# Substitutions in a minibinder against a Planctomycetia lipoyl-binding domain-containing protein

Target, a lipoyl-binding domain-containing protein from Planctomycetia (possibly one domain of it): MFYELNGQPRDVNVLDRALEPREVTRTKADPSDPLQVAAPMPGLVVNVAVQAGDRVGRGQKLLTMEAMKMETTLYAELEGRIAELFVKPGTQVQTGELVLRMERIAEEASAPAK

Starting minibinder, 65 residues: SYSPNAVRWFRYLARELVRRLSGKERERALRKLVRVFVENVDIFAELPSNPAKPAEYLIEAIIRQ

Predicted complex (target, then binder):
Amino acid sequence: MFYELNGQPRDVNVLDRALEPREVTRTKADPSDPLQVAAPMPGLVVNVAVQAGDRVGRGQKLLTMEAMKMETTLYAELEGRIAELFVKPGTQVQTGELVLRMERIAEEASAPAK
Amino acid sequence: SYSPNAVRWFRYLARELVRRLSGKERERALRKLVRVFVENVDIFAELPSNPAKPAEYLIEAIIRQ
């Protein structure tokens, strides 16, 4: 029967899109990896001061976000290079979500200040 | 009522503001902390249980604004 073969386009289409992983849903940062920068609280990204490929120093501004009606600035905790950005101005983030990932600059970064 | 984690965060932030500021700046910052806390208590309840690192972001924001 063609009814059961279904062709119900709404069912199939809605199910497919609803089950597709949302790329805007950020993976939680790995807390054991100091190169993964997490949102420290829920908020809205206001400005991103770096781009993928940028070199950054310890203490350099990475981004600002609005959290609890305040601007909150995230700083680099170690020297490195921006490997990947997962947010842009207007992105809503939750606590612990990965906002960017850094990579060490060559082998000099293999022993961060910790 | 407030969760234990939210109270821990409030006490931690208050202690840091008292330590870093004095006079009218301290009073302003503590007043802002109270407002931020009351308006966002559910968020504070969900923050990491160790405030040391994540609290720096809030401390700086409260002091500067």

The site centered on three target methionines: Met41 and Met68 in loops, and Met70 in a strand. In the starting model, binder Leu47 and Leu58 lay against Met41. Binder Val36, Asn40, Ile43, Phe44 and Leu58 surrounded Met68, while Lys32, Val36, Ala61, Ile62 and Gln65 met Met70. Nearby, binder Tyr57 rested on target Pro40, Thr72 and Leu74, and binder Lys53 formed a salt bridge with target Glu77.

Nothing was measured in the lab: all structures were predicted, and each effect was judged by the prediction model's score for the interface. Each design was made from and compared with the reference, the best design up to that point, and its substitutions were kept only if it became the new reference.

## 1. A61F

A61F weakened predicted binding. Ala61, in binder helix 4, had sat against target Met70, and with phenylalanine the model could not place the binder reliably. Aromatic rings often pair well with methionine, but this spot probably lacked room for one.

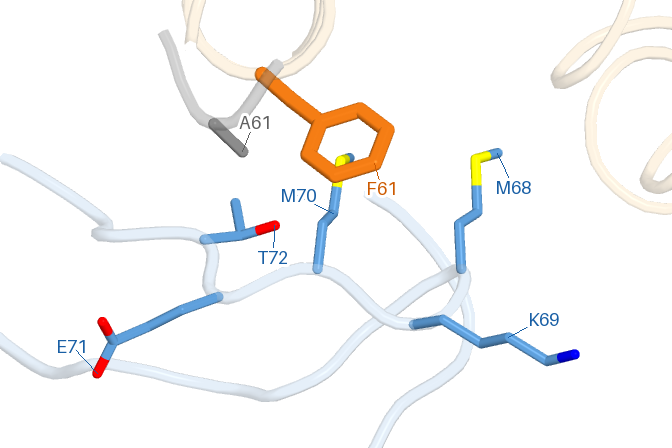
A61F near target Met68, Met70 and Thr72, with the old side chain gray, the new one orange and the target's residues blue. These views use one predicted model apiece and draw its polar contacts as dashes; the text counts only contacts that most of the models share.

## 2. L58S

L58S left predicted binding about the same, so the starting design remained the reference. Leu58, in helix 4, had packed against target Met41 and Met68, whereas serine only grazed those two and Met70. The contacts do not explain why losing this nonpolar packing cost so little.

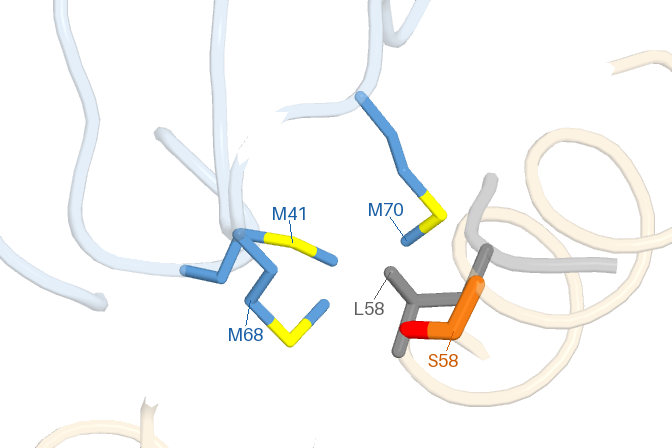
L58S with target Met41, Met68 and Met70.

## 3. Q65F

With Q65F, the binder was less likely to bind, by the model. Its C-terminal Gln65 had rested on target Met70 and Glu71 and hydrogen-bonded to the Glu71 backbone. A phenylalanine side chain cannot make that bond, which may be partly why no dependable binding position emerged.

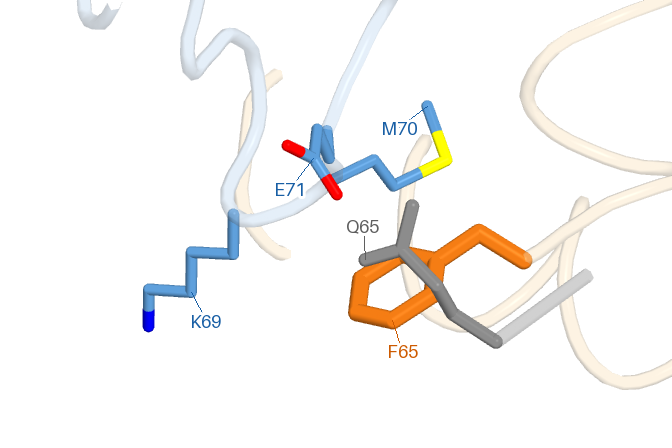
Q65F beside target Lys69, Met70 and Glu71.

## 4. L47T

L47T brought a large predicted loss. Leu47, in the binder loop after helix 3, had lain against target Met41, and the threonine variant's placement was uncertain. Shorter and partly polar, threonine probably could not cover the methionine as leucine had.

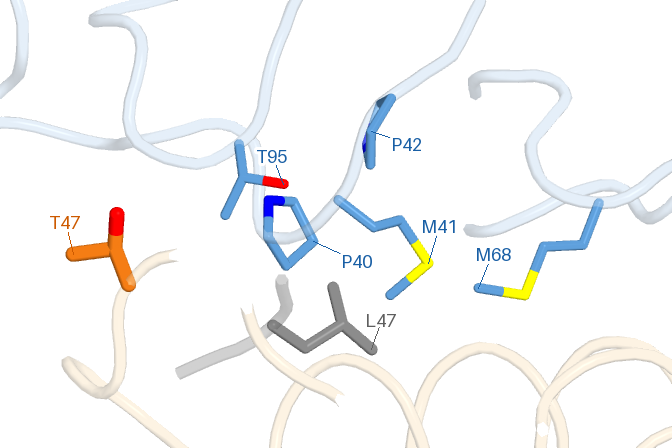
L47T, laid onto the earlier design's pose, near target Pro40, Met41 and Pro42.

## 5. K53H/Y57D

K53H/Y57D was inferior by the score, and the model settled on no clear complex. Histidine shortened the loop residue that had paired with target Glu77. Aspartate put a charge in helix 4 where tyrosine had covered the largely nonpolar patch of target Pro40, Thr72 and Leu74. Either substitution could have been responsible.

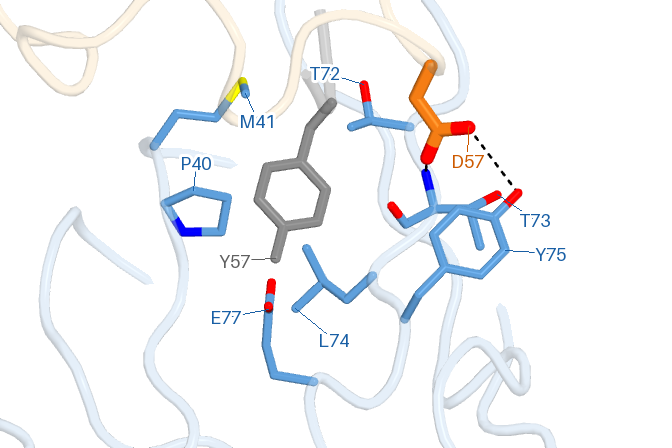
Y57D among target Pro40, Thr72, Leu74 and Glu77.

## 6. F44M/L58D

Predicted binding was much weaker with F44M/L58D. Binder Phe44, in helix 3, and Leu58 had both touched target Met68, with Leu58 also reaching Met41, and the variant could not be positioned with confidence. Since serine had been tolerated at 58, plausible causes were a negative charge among the methionines, the loss of the ring at 44, or both.

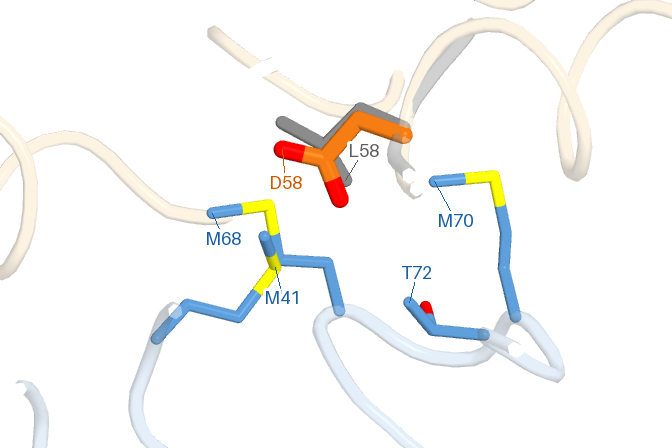
L58D, overlaid on the earlier design's pose, with target Met41, Met68 and Met70.

## 7. Q65W

Q65W produced a predicted loss. Tryptophan displaced the glutamine that had bonded to the backbone of target Glu71, and the binding geometry became doubtful. Together with Q65F, this suggested that a bulky ring suited the binder's C-terminus poorly.

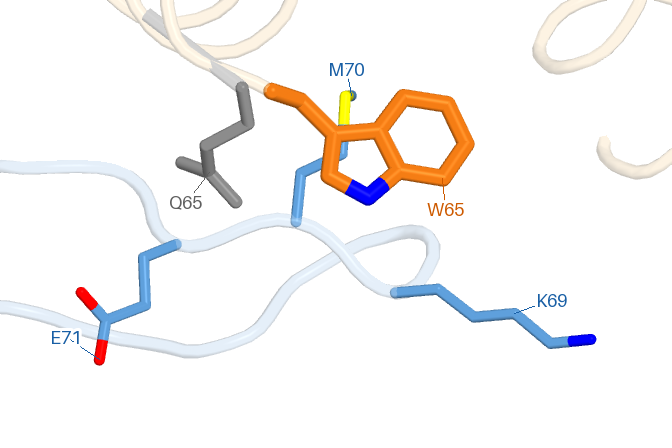
Q65W next to target Lys69, Met70 and Glu71.

## 8. Y57G/Q65R

Y57G/Q65R gave a large predicted gain and became the reference. Gly57 only brushed target Thr72, Thr73 and Tyr75, and Arg65 made no consistent target contact, but the binder shifted on the site. Its Pro48 now met target Pro40, and its Glu56 and Glu60 packed against target Tyr75. The salt bridge from binder Lys53 to target Glu77 was lost.

Removing the tyrosine may have let helix 4 settle against the target's strand, enough to offset glycine's usual cost to a helix. Neither substitution was tried alone, however, so the gain belonged to the pair.

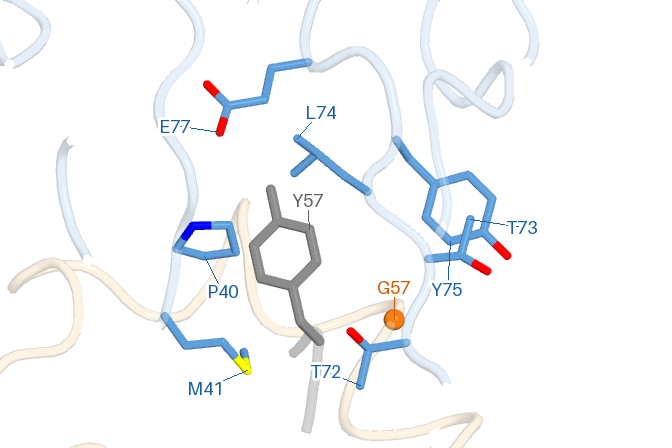
Y57G with target Pro40, Thr72, Thr73, Leu74 and Tyr75.

## 9. L47E/E56Y

L47E/E56Y was far inferior to the new reference by the score, with no trustworthy binding position. Glutamate brought a charge to the leucine's place against target Met41, and tyrosine replaced the helix 4 glutamate lying on target Tyr75. The first looked the poorer chemical match, though their effects were not separated.

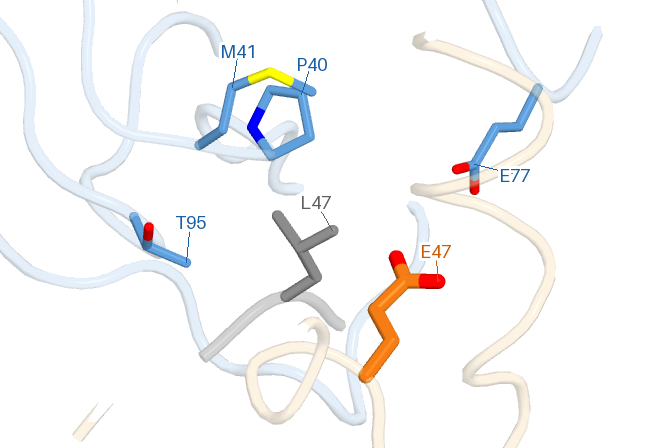
L47E, placed on the earlier design's pose, near target Pro40 and Met41.

## 10. L47K/G57T

By the model, L47K/G57T was much less likely to bind. Lysine put a positive charge where leucine had met target Met41, and threonine added a branched side chain where glycine had skimmed target Thr72, Thr73 and Tyr75. The complex was too uncertain to show whether charge, crowding or both were at fault.

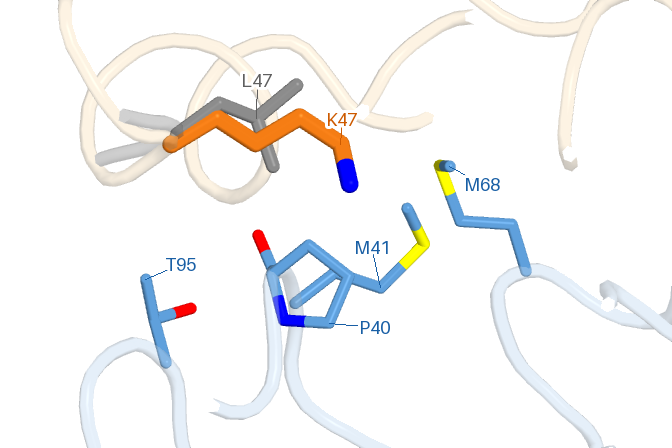
L47K, superposed on the earlier design's pose, with target Pro40, Met41 and Met68.

## 11. L47K

L47K alone also caused a large predicted loss and left the binder's placement unresolved, so the previous result did not require G57T. Threonine, glutamate and lysine at 47 had all appeared in much poorer designs. Target Met41 seemed to need a nonpolar partner here, and lysine's long carbon chain did not suffice.

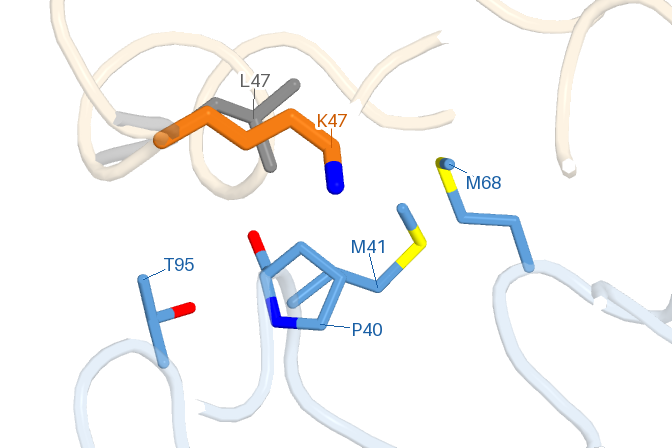
L47K, laid onto the earlier design's pose, beside target Met41, Met68 and Thr95.

## 12. V36W

V36W sharply weakened predicted binding. Val36, in binder helix 2, had touched both target Met68 and Met70, and the model found no convincing arrangement with tryptophan. The large indole probably overfilled a space that suited a compact nonpolar side chain.

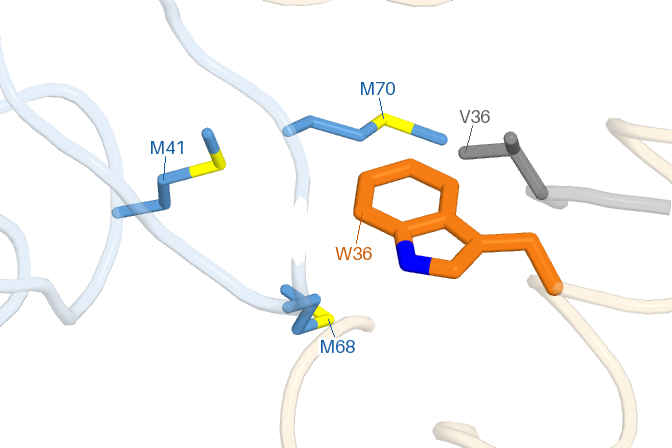
V36W with target Met41, Met68 and Met70.

## 13. P48S

P48S made no appreciable difference to predicted binding and was not kept. Binder loop residue Pro48 had packed on target Pro40, while serine, which unlike proline has a backbone NH, formed a backbone-to-backbone hydrogen bond with it. Binder Glu46 gained a hydrogen bond involving backbone with target Thr95, but binder Ile43 lost contact with target Pro42. These changes may have canceled out.

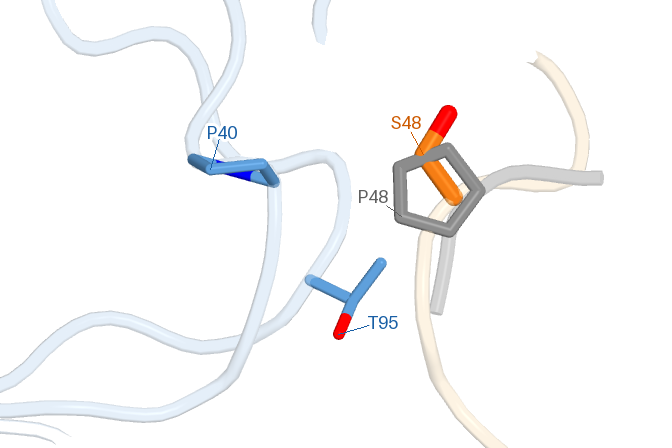
P48S near target Pro40 and Thr95, with the old binder laid onto the new pose.

## 14. K24E/E46A

K24E/E46A was about level with the reference by the score. Position 24, in helix 2, had no lasting target contact with either charge, and position 46, in helix 3, only grazed target Thr95 before and after. The salt bridge from binder Lys53 to target Glu77 returned without a net benefit, and the reference stood.

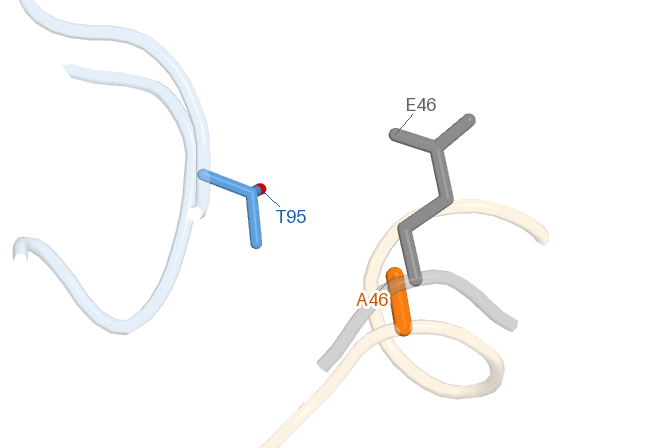
E46A beside target Thr95.

## 15. P54H/E60V

Predicted binding was essentially unchanged by P54H/E60V, and neither substitution was kept. In helix 4, Pro54 had lightly touched target Pro40 and Glu77, and histidine brushed only Glu77. Glu60 had both packed on and hydrogen-bonded to target Tyr75, which valine scarcely reached. That bond therefore seemed dispensable, although the binder's Lys53 salt bridge reappeared and may have compensated.

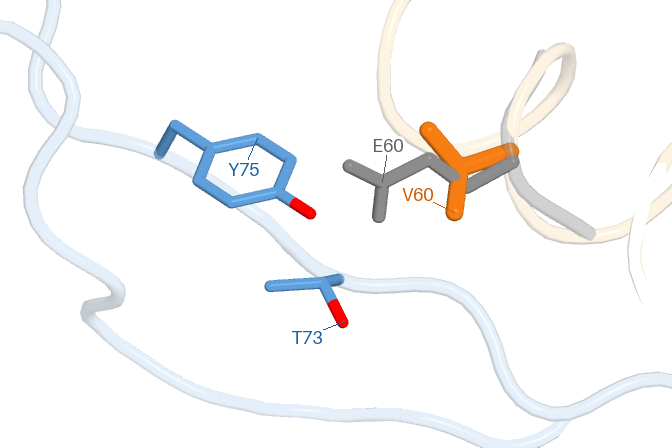
E60V with target Thr73 and Tyr75.

## 16. K32E/E46Y

K32E/E46Y led to a large predicted loss, and the model no longer docked the binder reliably. Lys32, in helix 2, had lain against target Met70, and glutamate offered a shorter carbon chain with the opposite charge. Tyrosine added bulk at position 46, by target Thr95. The earlier tolerance of alanine there did not clear a large ring of blame.

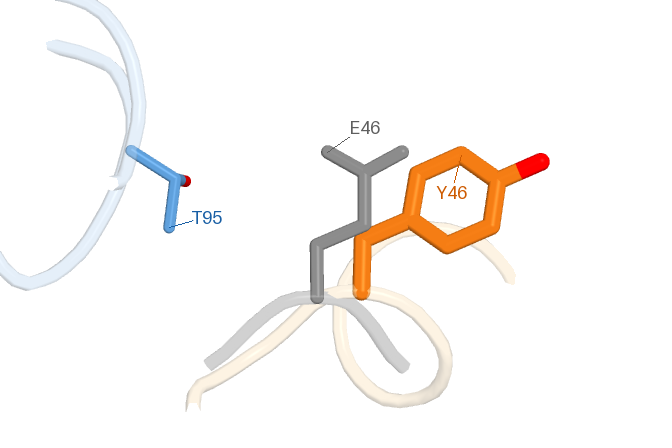
E46Y next to target Thr95.

## 17. F44L/K53Y

F44L/K53Y made the binder far less likely to bind, by the model. Leucine at 44 did not maintain the phenylalanine's contact with target Met68. Tyrosine at 53 kept the contact with target Glu77 and added target Leu74. The lost methionine packing was a plausible cause, but the tyrosine could also have contributed.

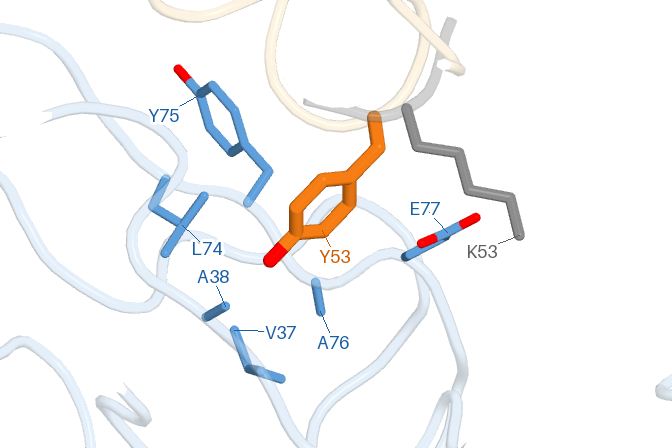
K53Y among target Leu74, Tyr75, Ala76 and Glu77.

## 18. K53A/G57H

With K53A/G57H, predicted binding became much weaker. Ala53 no longer reached target Glu77. His57 covered target Pro40, Thr72 and Leu74, as the original tyrosine had, and hydrogen-bonded to the target's Thr73 backbone. Meanwhile binder Pro48 lost target Pro40, binder Glu56 lost target Tyr75, and binder Glu60 lost its hydrogen bond to Tyr75.

A ring at 57 may thus have propped the binder out of its better position despite making more contacts itself, although K53A was not tested separately.

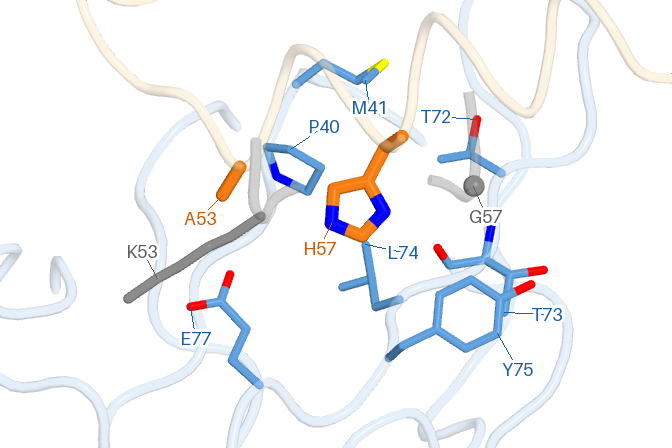
G57H and K53A with target Pro40, Thr72, Thr73, Leu74 and Glu77.

## 19. K53L

K53L strengthened predicted binding and became the reference. Leucine packed against target Glu77, as lysine had. Binder Pro54 now sat firmly on target Pro40, while binder Leu58 lost target Met68. With the salt bridge already absent from the previous reference, a less flexible, nonpolar side chain may have seated this loop better at little cost.

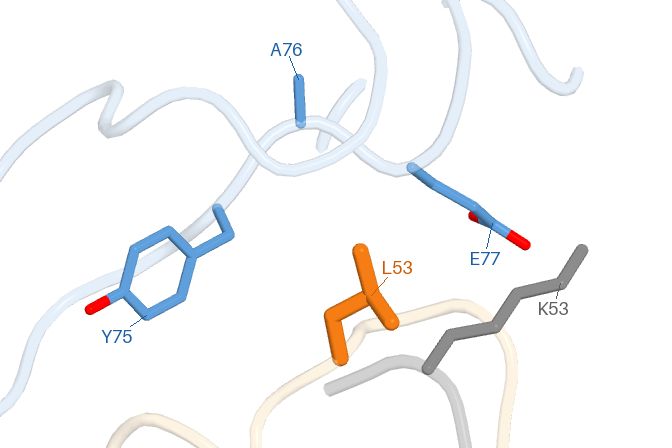
K53L beside target Tyr75, Ala76 and Glu77.

## The resulting design

The best design overall carried K53L/Y57G/Q65R. It was far superior to the start by the score, and its interface was predicted with confidence.

Final sequence: SYSPNAVRWFRYLARELVRRLSGKERERALRKLVRVFVENVDIFAELPSNPALPAEGLIEAIIRR

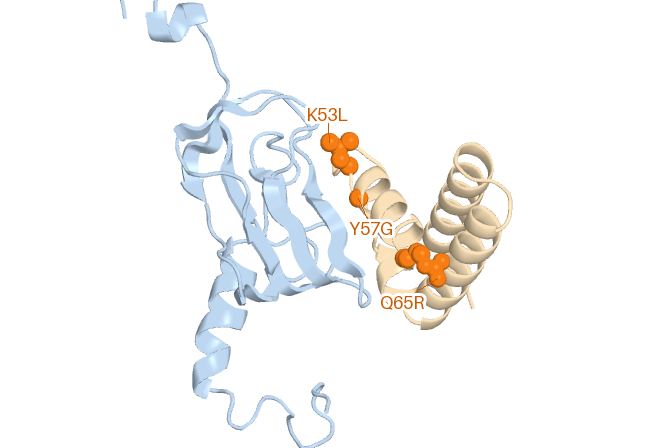
The whole final complex, with the target pale blue, the binder pale orange and the side chains that differ from the start as orange spheres.

## What the predictions favored against this target

The predictions favored closely fitted, mostly nonpolar cover for the target's three methionines. Met41 was met by binder Leu47 and Leu58, with Leu47 the more sensitive to polar replacement. Met68 was met by binder Val36, Asn40, Ile43 and Phe44, and Met70 by binder Lys32, Val36, Ala61 and Ile62. Compact side chains suited 36 and 61. The case for keeping Phe44 and Lys32 rested on paired substitutions only.

Beside this core, the model preferred glycine at binder position 57, introduced together with Arg65, and leucine at 53 against target Glu77. In that arrangement, binder Pro48 and Pro54 lay on target Pro40, binder Glu56 and Glu60 lay on target Tyr75, and binder Arg64 hydrogen-bonded to the backbone of target Glu71. Neither a salt bridge to Glu77 nor a hydrogen bond to Tyr75 appeared essential.

The predictions argued against polar or charged side chains at binder position 47 and large rings at 36, 61 or 65. Less certainly, they also disfavored a ring at 57 and a negative charge at 58.